The target is a DUF192 domain-containing protein from Stenotrophomonas, and the sequence used here may represent a single domain of it. The binder is an antibody Fv.

Target sequence: MQRLALYRQGHCLLADVGHARRWHQRARGLLLRAPLQPGQGLLIEPCASVHTCFMGYALDLVFLDRAQRVLGWRENLPPWRAAGLRGAHATLELPAGSLIGLGLQIGQALHWQPSPPAPSTDATDMETP

Starting Fv: VH: EVQLQQSGAELVRAGSSVKMSCKASGYTFTDHYMNWVKQRPGQGLEWIGYIDPEDGDTKYNEKFKGKTTLTVDKSSSTAYMQLRSLTSEDSAVYFCARDLQEGNTIAFDYWGQGTTLTVSS VL: DISMTQGTSSLSARLGDRVTISCRASQDIQKNLNWYQQKPDGTVSLLIYYANKLHSGVPSRFSGSGSGTDYSLTISTLEQEDIATYFCQQDFTLSDTFGGGTKLEIK

Modelled complex:
């Protein structure tokens, strides 16, 4: 699963967002995965609706159009619930409370870049403390 | 002024199909999703589905999957609903209704006058 | 799917009465709740969206309230033209659902 980072005006807002594009990644969502930590998320594409069945924690949701513009959001969706927004092409799942720090606005375009890979054991990475 | 003008009443045989129309005027047709709603006599409103007139993308209430097909004709600003394999349970008034999105909420701000369908055995 | 329950299917009141119609959702819908009026001739109009926001052109005697799972439509002073059936609707999920309706009659 590809990893993405969210940027705004050169600043990284989310460092580690999984990009679920394959049917089995989208169907599974966050189920049977480690709970999201601050700065992490899951971008499900295509997706206009999600559920939190079998989840152990609440989510913030952001709904995006085909151009990655914010259509709307849902805050603090508890486990065993569903939410959606028509017109959405992608849904971004975040830990509950994440939206407060992001300052999103309707119509705002989100800019994604590939996340840096996890630290490797190659000679360059081995030289740093 | 926004108007949704629906096609006239239909009387059809069980087992056949019907296609009804909803002609939009007074706004840019492709800017708003179009919904369809069923109301049987003495009963409440039941959402059937929506269509995005821009790209033809649809969502159906699971109850109506396989029964219903939603389409649009952009050049005539007209939405269509086809019902197939008609039974007496399909006898109802059918409305079209336009979406209005206000931030995180969606409401149906304009409704057609309704099309009455009567299915005879 | 979210089910929407209007506990009263029929309600009678006198002209000038304050009338409250309730609607309950099977889950928290975070104010994603709309109210519609269907007149006896079958005409349907939007009254309230987002639980408490008055749609343009709707008389100020209509108001909405509620949060979480419990919502209400209030008519402060009932008028003759308010004879109608009132429906709530949730828009929190893609599969919109309506309440069963509350028919309001004047006695």
């Amino acid at each position: 699963m590809q990893r993405l980072a969210l940027y705004r005006q050169g600043h990284c807002l989310l460092a580690d967002v999984g990009h679920a594009r394959r049917w089995h990644q989208r169907a599974r969502g966050l189920l049977l995965r480690a709970p999201l930590q601050p700065g992490q998320g899951l971008l499900i594409e295509p997706c206009a609706s999600v559920h939190t069945c079998f989840m152990g924690y609440a989510l913030d949701l952001v709904f995006l159009d085909r151009a990655q513009r914010v259509l709307g959001w849902r805050e603090n969706l508890p486990p065993w619930r569903a939410a959606g927004l028509r017109g959405a092409h992608a849904t971004l799942e975040l830990p509950a409370g994440s939206l407060i720090g992001l300052g999103l606005q309707i119509g705002q375009a989100l800019h994604w870049q590939p996340s840096p890979p996890a630290p490797s054991t190659d000679a360059t990475d081995m030289e740093t403390p | 002024e926004v108007q949704l003008q629906q096609s006239g009443a239909e009387l059809v045989r069980a087992g056949s199909s019907v296609k009804m129309s909803c002609k939009a005027s007074g706004y840019t047709f492709t800017d708003h999703y179009m919904n369809w709603v069923k109301q049987r006599p003495g009963q409440g409103l039941e959402w059937i589905g929506y269509i995005d007139p821009e790209d033809g993308d649809t969502k159906y209430n699971e109850k109506f999957k396989g029964k219903t097909t939603l389409t649009v004709d952009k050049s005539s600003s007209t939405a269509y609903m086809q019902l197939r394999s008609l039974t007496s349970e399909d006898s109802a008034v059918y409305f079209c209704a336009r979406d209005l999105q206000e931030g995180n909420t969606i409401a149906f701000d304009y409704w057609g006058q309704g099309t009455t369908l009567t299915v005879s055995s | 799917d979210i089910s929407m329950t209007q506990g009263t299917s029929s309600l009678s009141a006198r002209l000038g009465d304050r009338v409250t119609i309730s609607c309950r959702a099977s889950q928290d819908i975070q104010k994603n709740l709309n109210w519609y009026q269907q007149k006896p001739d079958g005409t349907v109009s939007l009254l309230i969206y987002y639980a408490n926001k008055l749609h343009s052109g709707v008389p100020s005697r209509f108001s909405g309230s509620g949060s979480g799972t419990d919502y209400s439509l209030t008519i402060s002073t009932l008028e003759q033209e308010d004879i109608a059936t009132y429906f709530c609707q949730q828009d929190f999920t893609l599969s919109d659902t309506f309440g069963g309706g509350t028919k309001l009659e004047i006695k």

The site comprises strands bearing target L71 to R74 and A82 to G84, together with nearby loops that present R66, R81 and R86. Residues are numbered sequentially along each chain, without an antibody numbering scheme. All structures and shifts in binding described here are computed, and none is measured. Each mutant is compared with its parent, the best design up to that point.

## Mutant 1: heavy I106S and light Q27D

In the presence of heavy I106S and light Q27D, predicted binding is enhanced. In CDR-L1, light Q27 rests against target R81 and hydrogen-bonds to the A82 backbone; the aspartate trades that bond for a salt bridge with R81. In CDR-H3, the smaller serine gives up target L85 but stays against R86. Nearby, heavy W47 gains contact with target R86, while heavy D99 loses its salt bridge to it. The new charge pair plausibly contributes, although neither change is tested alone. Both are carried forward.

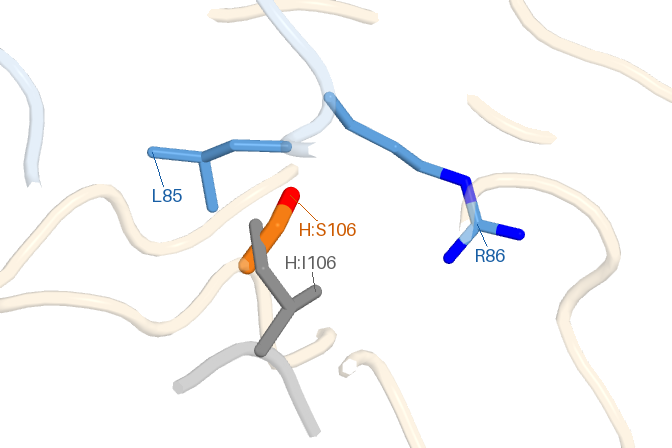
Heavy I106S beside target L85 and R86, with the old side chain in gray, the new one in orange and the target residues in blue. These views use one predicted model apiece and draw its polar contacts as dashes; only those that persist from model to model count as bonds in the text.

## Mutant 2: light D96Q

As a result of light D96Q, computed affinity decreases sharply. The CDR-L3 aspartate lies against target R86 and forms a salt bridge with it, whereas the neutral glutamine hardly reaches it. Heavy D99 regains its bridge to that arginine, but heavy D55 and D57 lose theirs to target R66. A carboxylate elsewhere apparently cannot stand in for this one, and the parent is retained.

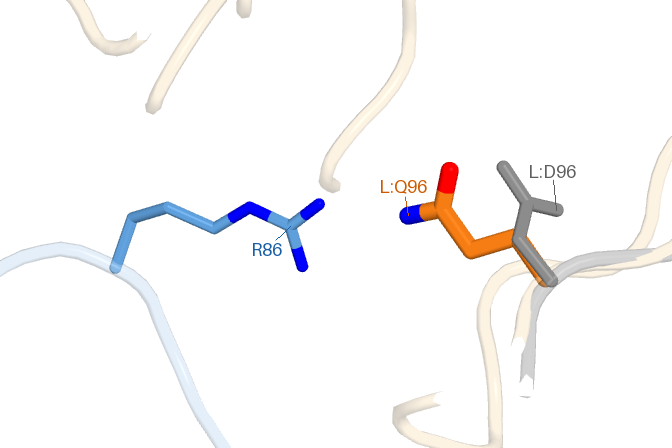
Light D96Q beside target R86, with the parent superposed on the mutant's pose.

## Mutant 3: heavy N104D

The heavy N104D mutant is predicted to be a far worse binder than the parent. In CDR-H3, the asparagine sits against target G72 and W73 and hydrogen-bonds to the W73 backbone. The aspartate only grazes target L71, G72, L85 and I106. Since the two side chains are similar in shape, the likely cause is loss of the amide, which can donate a hydrogen bond to a backbone carbonyl as a carboxylate cannot. Asparagine stays.

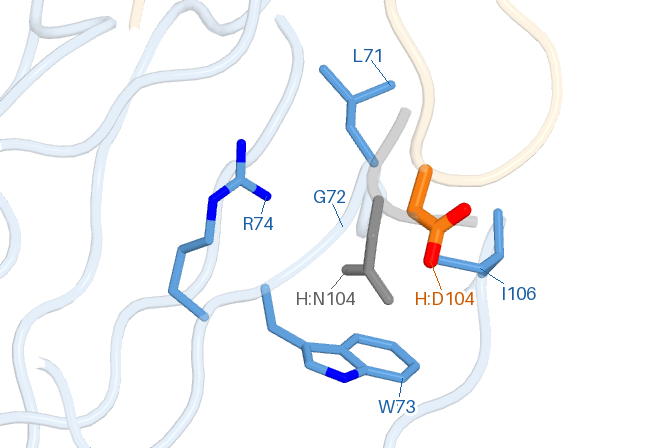
Heavy N104D among target L71, G72, W73, R74 and I106.

## Mutant 4: heavy E102G

Heavy E102G renders the modelled Fv stickier toward the target. This CDR-H3 glutamate has no stable target contact, and the glycine merely brushes target L71 and I106. Around it, heavy N104 gains a hydrogen bond to target R74 and heavy D99 settles against R86, although heavy D57 loses its bridge to target R66. The benefit is probably indirect, with glycine allowing the loop to seat more comfortably. The change joins the parent.

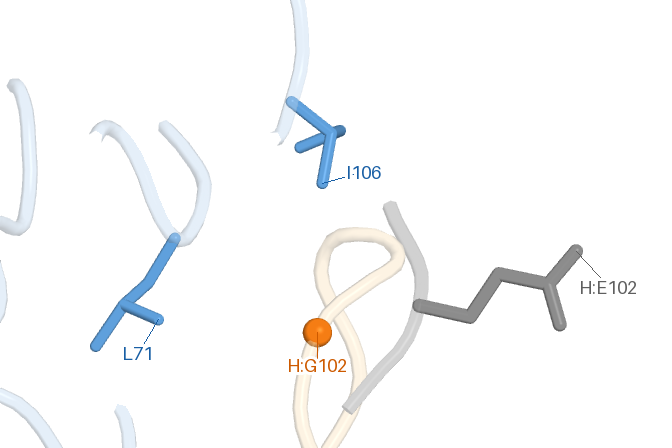
Heavy E102G near target L71 and I106.

## Mutant 5: heavy N35H, Y50K and D55T

Together, heavy N35H, Y50K and D55T seem to hurt predicted binding severely. In the parent, heavy N35 of CDR-H1 hydrogen-bonds to target R86, while in CDR-H2, Y50 lies against that arginine and D55 pairs with target R66. The mutant cannot be placed reliably on the target, so its contacts are unknown. A lysine near target R86 could be repelled, but the loss cannot be assigned to any one change. None is kept.

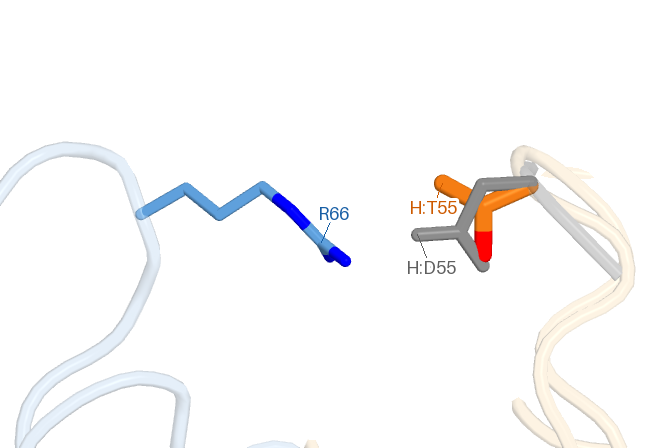
Heavy D55T beside target R66, with the mutant superposed on the parent's pose.

## Mutant 6: light N32F

With light N32F present, predicted binding is diminished. The CDR-L1 asparagine makes only glancing contact with target R74, and the phenylalanine packs against it. Aromatic rings often pair well with arginine, so the contacts do not explain the decline, though the added bulk may be hard to accommodate. The parent stands.

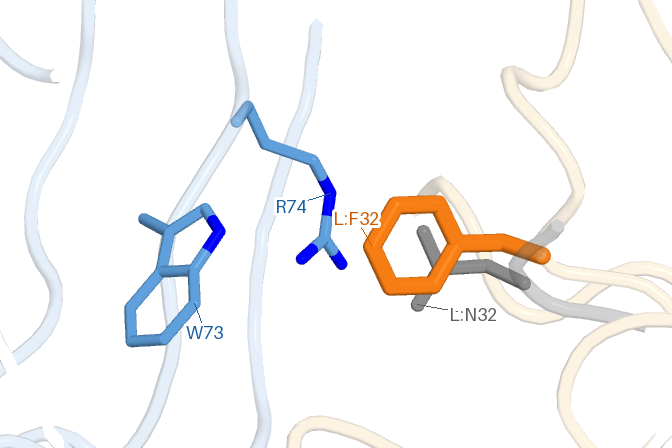
Light N32F beside target W73 and R74.

## Mutant 7: light F92W

Following light F92W, computed affinity falls steeply. The CDR-L3 phenylalanine nestles against target R74, L77 and A83, while its backbone hydrogen-bonds to R74 and G84. Tryptophan preserves these contacts and adds a bond to the target A82 backbone, but the salt bridge between light D27 and target R81 disappears. The larger ring may therefore fit only at its neighbours' expense. Phenylalanine is retained.

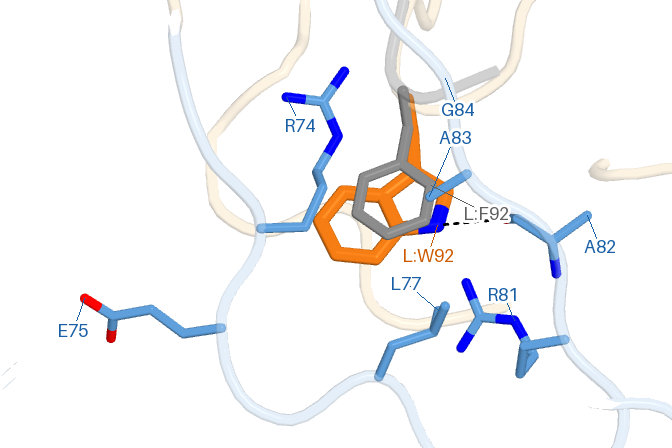
Light F92W among target R74, E75, L77 and R81 to G84.

## Mutant 8: heavy D55F

The heavy D55F mutant is expected to bind about as well as the parent. The aspartate's salt bridge with target R66 gives way to packing by the aromatic ring, and heavy D57 forms a bridge to the same arginine. This compensation within CDR-H2 may explain why the original charge is dispensable. The change is not adopted.

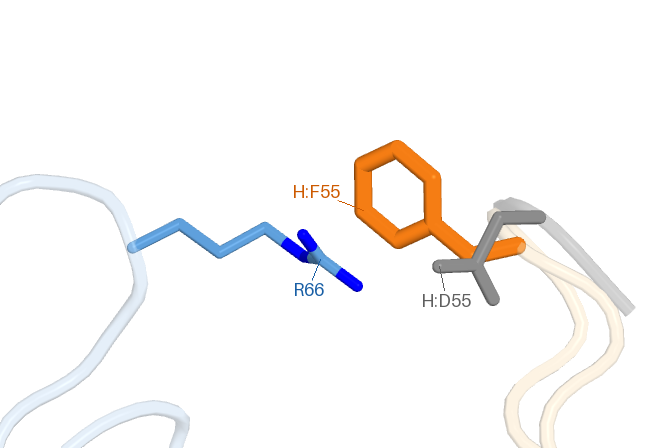
Heavy D55F beside target R66.

## Mutant 9: light T93S, L94I and D96T

The combination of light T93S, L94I and D96T seems to hurt modelled binding. Light residue 93 only skims target A82 to G84, whether threonine or serine. Isoleucine at light 94 keeps the leucine's contacts with target G84, L85 and R86 but loses A48 and S49. Threonine at light 96 still touches target R86 but cannot form the salt bridge. Either the lost packing or the lost charge could be responsible, and the parent is unchanged.

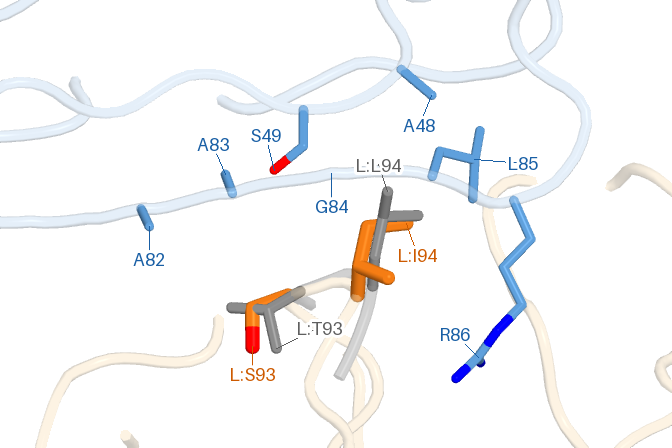
Light L94I and T93S with target A48, S49 and A82 to R86.

## Mutant 10: light N32S

In the presence of light N32S, predicted binding appears essentially unaffected. Serine, like asparagine, scarcely meets target R74. Set beside the phenylalanine result, this suggests that a small polar residue suffices and that the amide itself adds little. The parent keeps its asparagine.

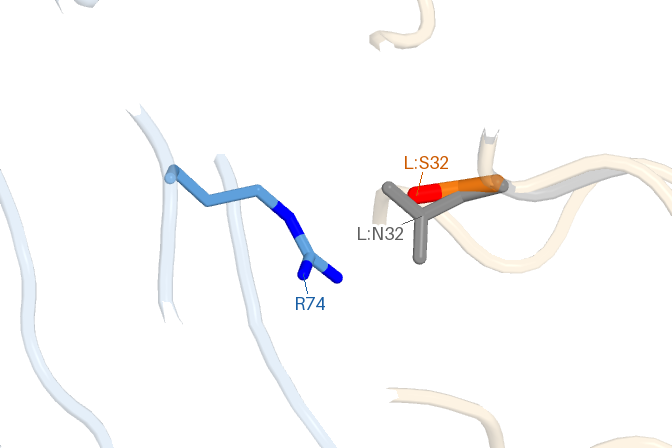
Light N32S beside target R74.

## Mutant 11: light F92L and D96E

As a result of light F92L and D96E, predicted affinity drops greatly. No dependable model of the complex emerges, so the new contacts cannot be described. Leucine removes the ring that lies against target R74, L77 and A83, while glutamate lengthens the acid that pairs with R86. Both changes conserve broad chemistry, which suggests that exact shape or reach matters at one position or both. Neither is carried forward.

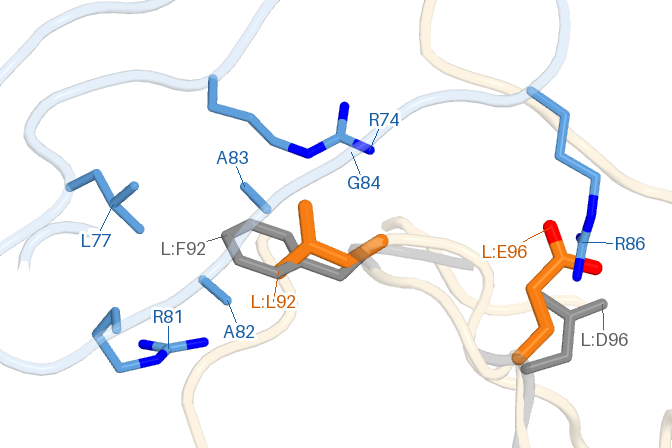
Light F92L and D96E with target R74, L77, R81 to G84 and R86, the mutant superposed on the parent's pose.

## Mutant 12: light L94A

The light L94A mutant is modelled as a worse binder than the parent. Leucine spans target A48, S49, G84, L85 and R86, and its backbone hydrogen-bonds to R86. Alanine retains only faint contact with S49, G84 and R86, and the bond is lost. The larger side chain probably both fills this surface and holds the CDR-L3 backbone in place. Leucine stays.

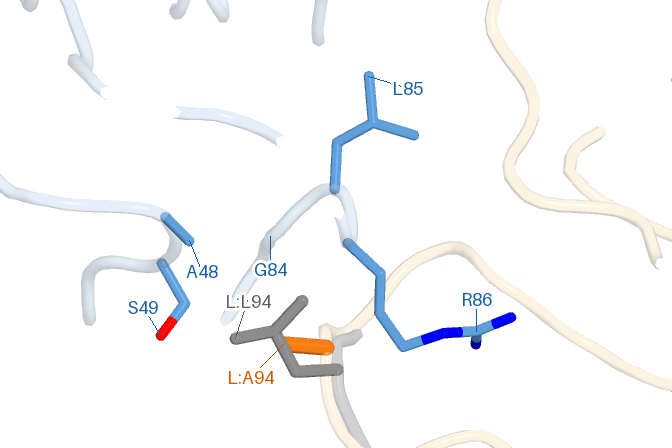
Light L94A among target A48, S49, G84, L85 and R86.

## Mutant 13: heavy D31K, D99T and G103R

Heavy D31K, D99T and G103R make the Fv bind more tightly in the prediction. Heavy residue 31, in CDR-H1, has no lasting target contact before or after. In CDR-H3, threonine lies against target R86 as the aspartate does, and arginine, like glycine, only brushes target L71 and I106. The contacts do not explain the gain, nor does simple charge complementarity, since the Fv becomes more positive against an arginine-rich site. All three changes are kept, with their separate effects unresolved.

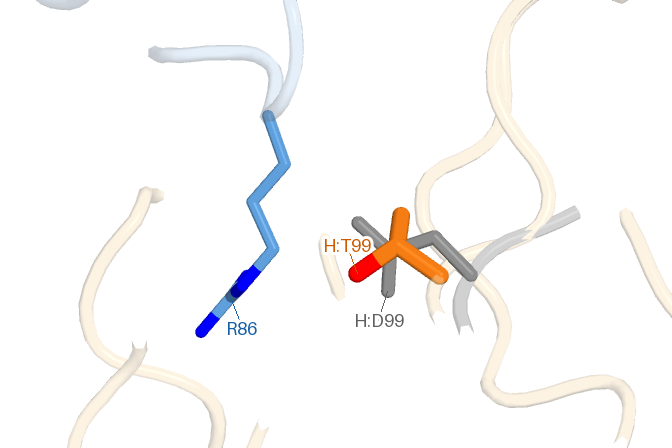
Heavy D99T beside target R86.

## Mutant 14: light N32W

The light N32W change seems to hurt computed binding badly. Where asparagine lightly touches target R74, tryptophan presses against target G72, W73 and I106 and hydrogen-bonds to the W73 backbone. The Fv shifts, bringing light Y50 onto target W73, while heavy Y33 and N35 lose their contacts with target R86 and heavy D55 its bridge to R66. The bulky ring appears to win local contacts by displacing the heavy chain, consistent with the milder penalty for phenylalanine and the tolerance of serine. The parent is retained.

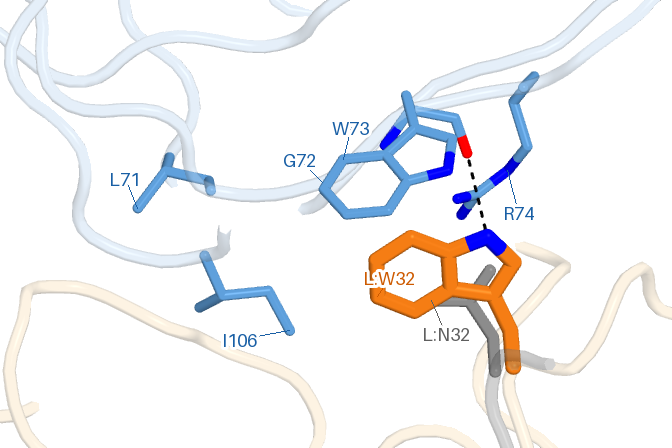
Light N32W with target L71 to R74 and I106, the parent superposed on the mutant's pose.

## The resulting interface

The best design overall is mutant 13, which carries heavy D31K, D99T, E102G, G103R and I106S together with light Q27D. It is predicted to bind far better than the starting Fv, and its interface is modelled with confidence.

Final Fv: VH: EVQLQQSGAELVRAGSSVKMSCKASGYTFTKHYMNWVKQRPGQGLEWIGYIDPEDGDTKYNEKFKGKTTLTVDKSSSTAYMQLRSLTSEDSAVYFCARTLQGRNTSAFDYWGQGTTLTVSS VL: DISMTQGTSSLSARLGDRVTISCRASDDIQKNLNWYQQKPDGTVSLLIYYANKLHSGVPSRFSGSGSGTDYSLTISTLEQEDIATYFCQQDFTLSDTFGGGTKLEIK

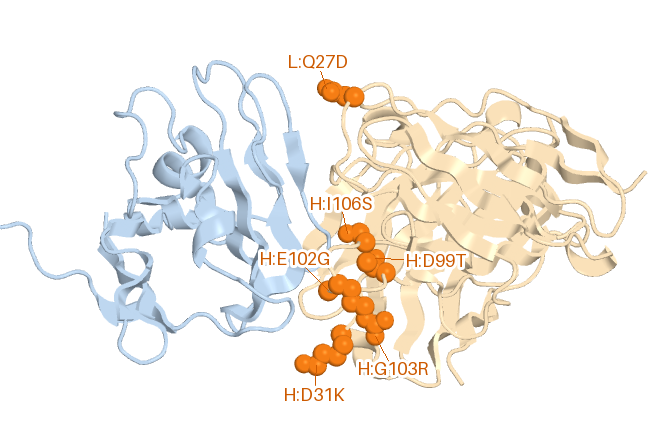
The whole final complex, with the target in pale blue, the Fv in pale orange and the side chains that differ from the start as orange spheres.

The predictions favor a binder that encloses target R86, with an aspartate at light 96 for the salt bridge, heavy N35 for a hydrogen bond, and the aromatic heavy Y33, W47 and Y50 alongside the small heavy T99 and S106. Along the target's strands, they favor phenylalanine at light 92, leucine at light 94 and the amide of heavy N104, helped by glycine at heavy 102. Acids face the other loop arginines, with light D27 at target R81 and heavy D52 and D55 at target R66, although D55 appears replaceable when a neighbouring acid takes over.

The predictions disfavor neutralizing light 96, placing an acid at heavy 104, trimming light 94, enlarging light 92 or putting an aromatic ring at light 32, where a small polar residue is enough. On this target, extra contact from a larger side chain is a poor guide to predicted affinity, particularly when it costs salt bridges and hydrogen bonds already in place.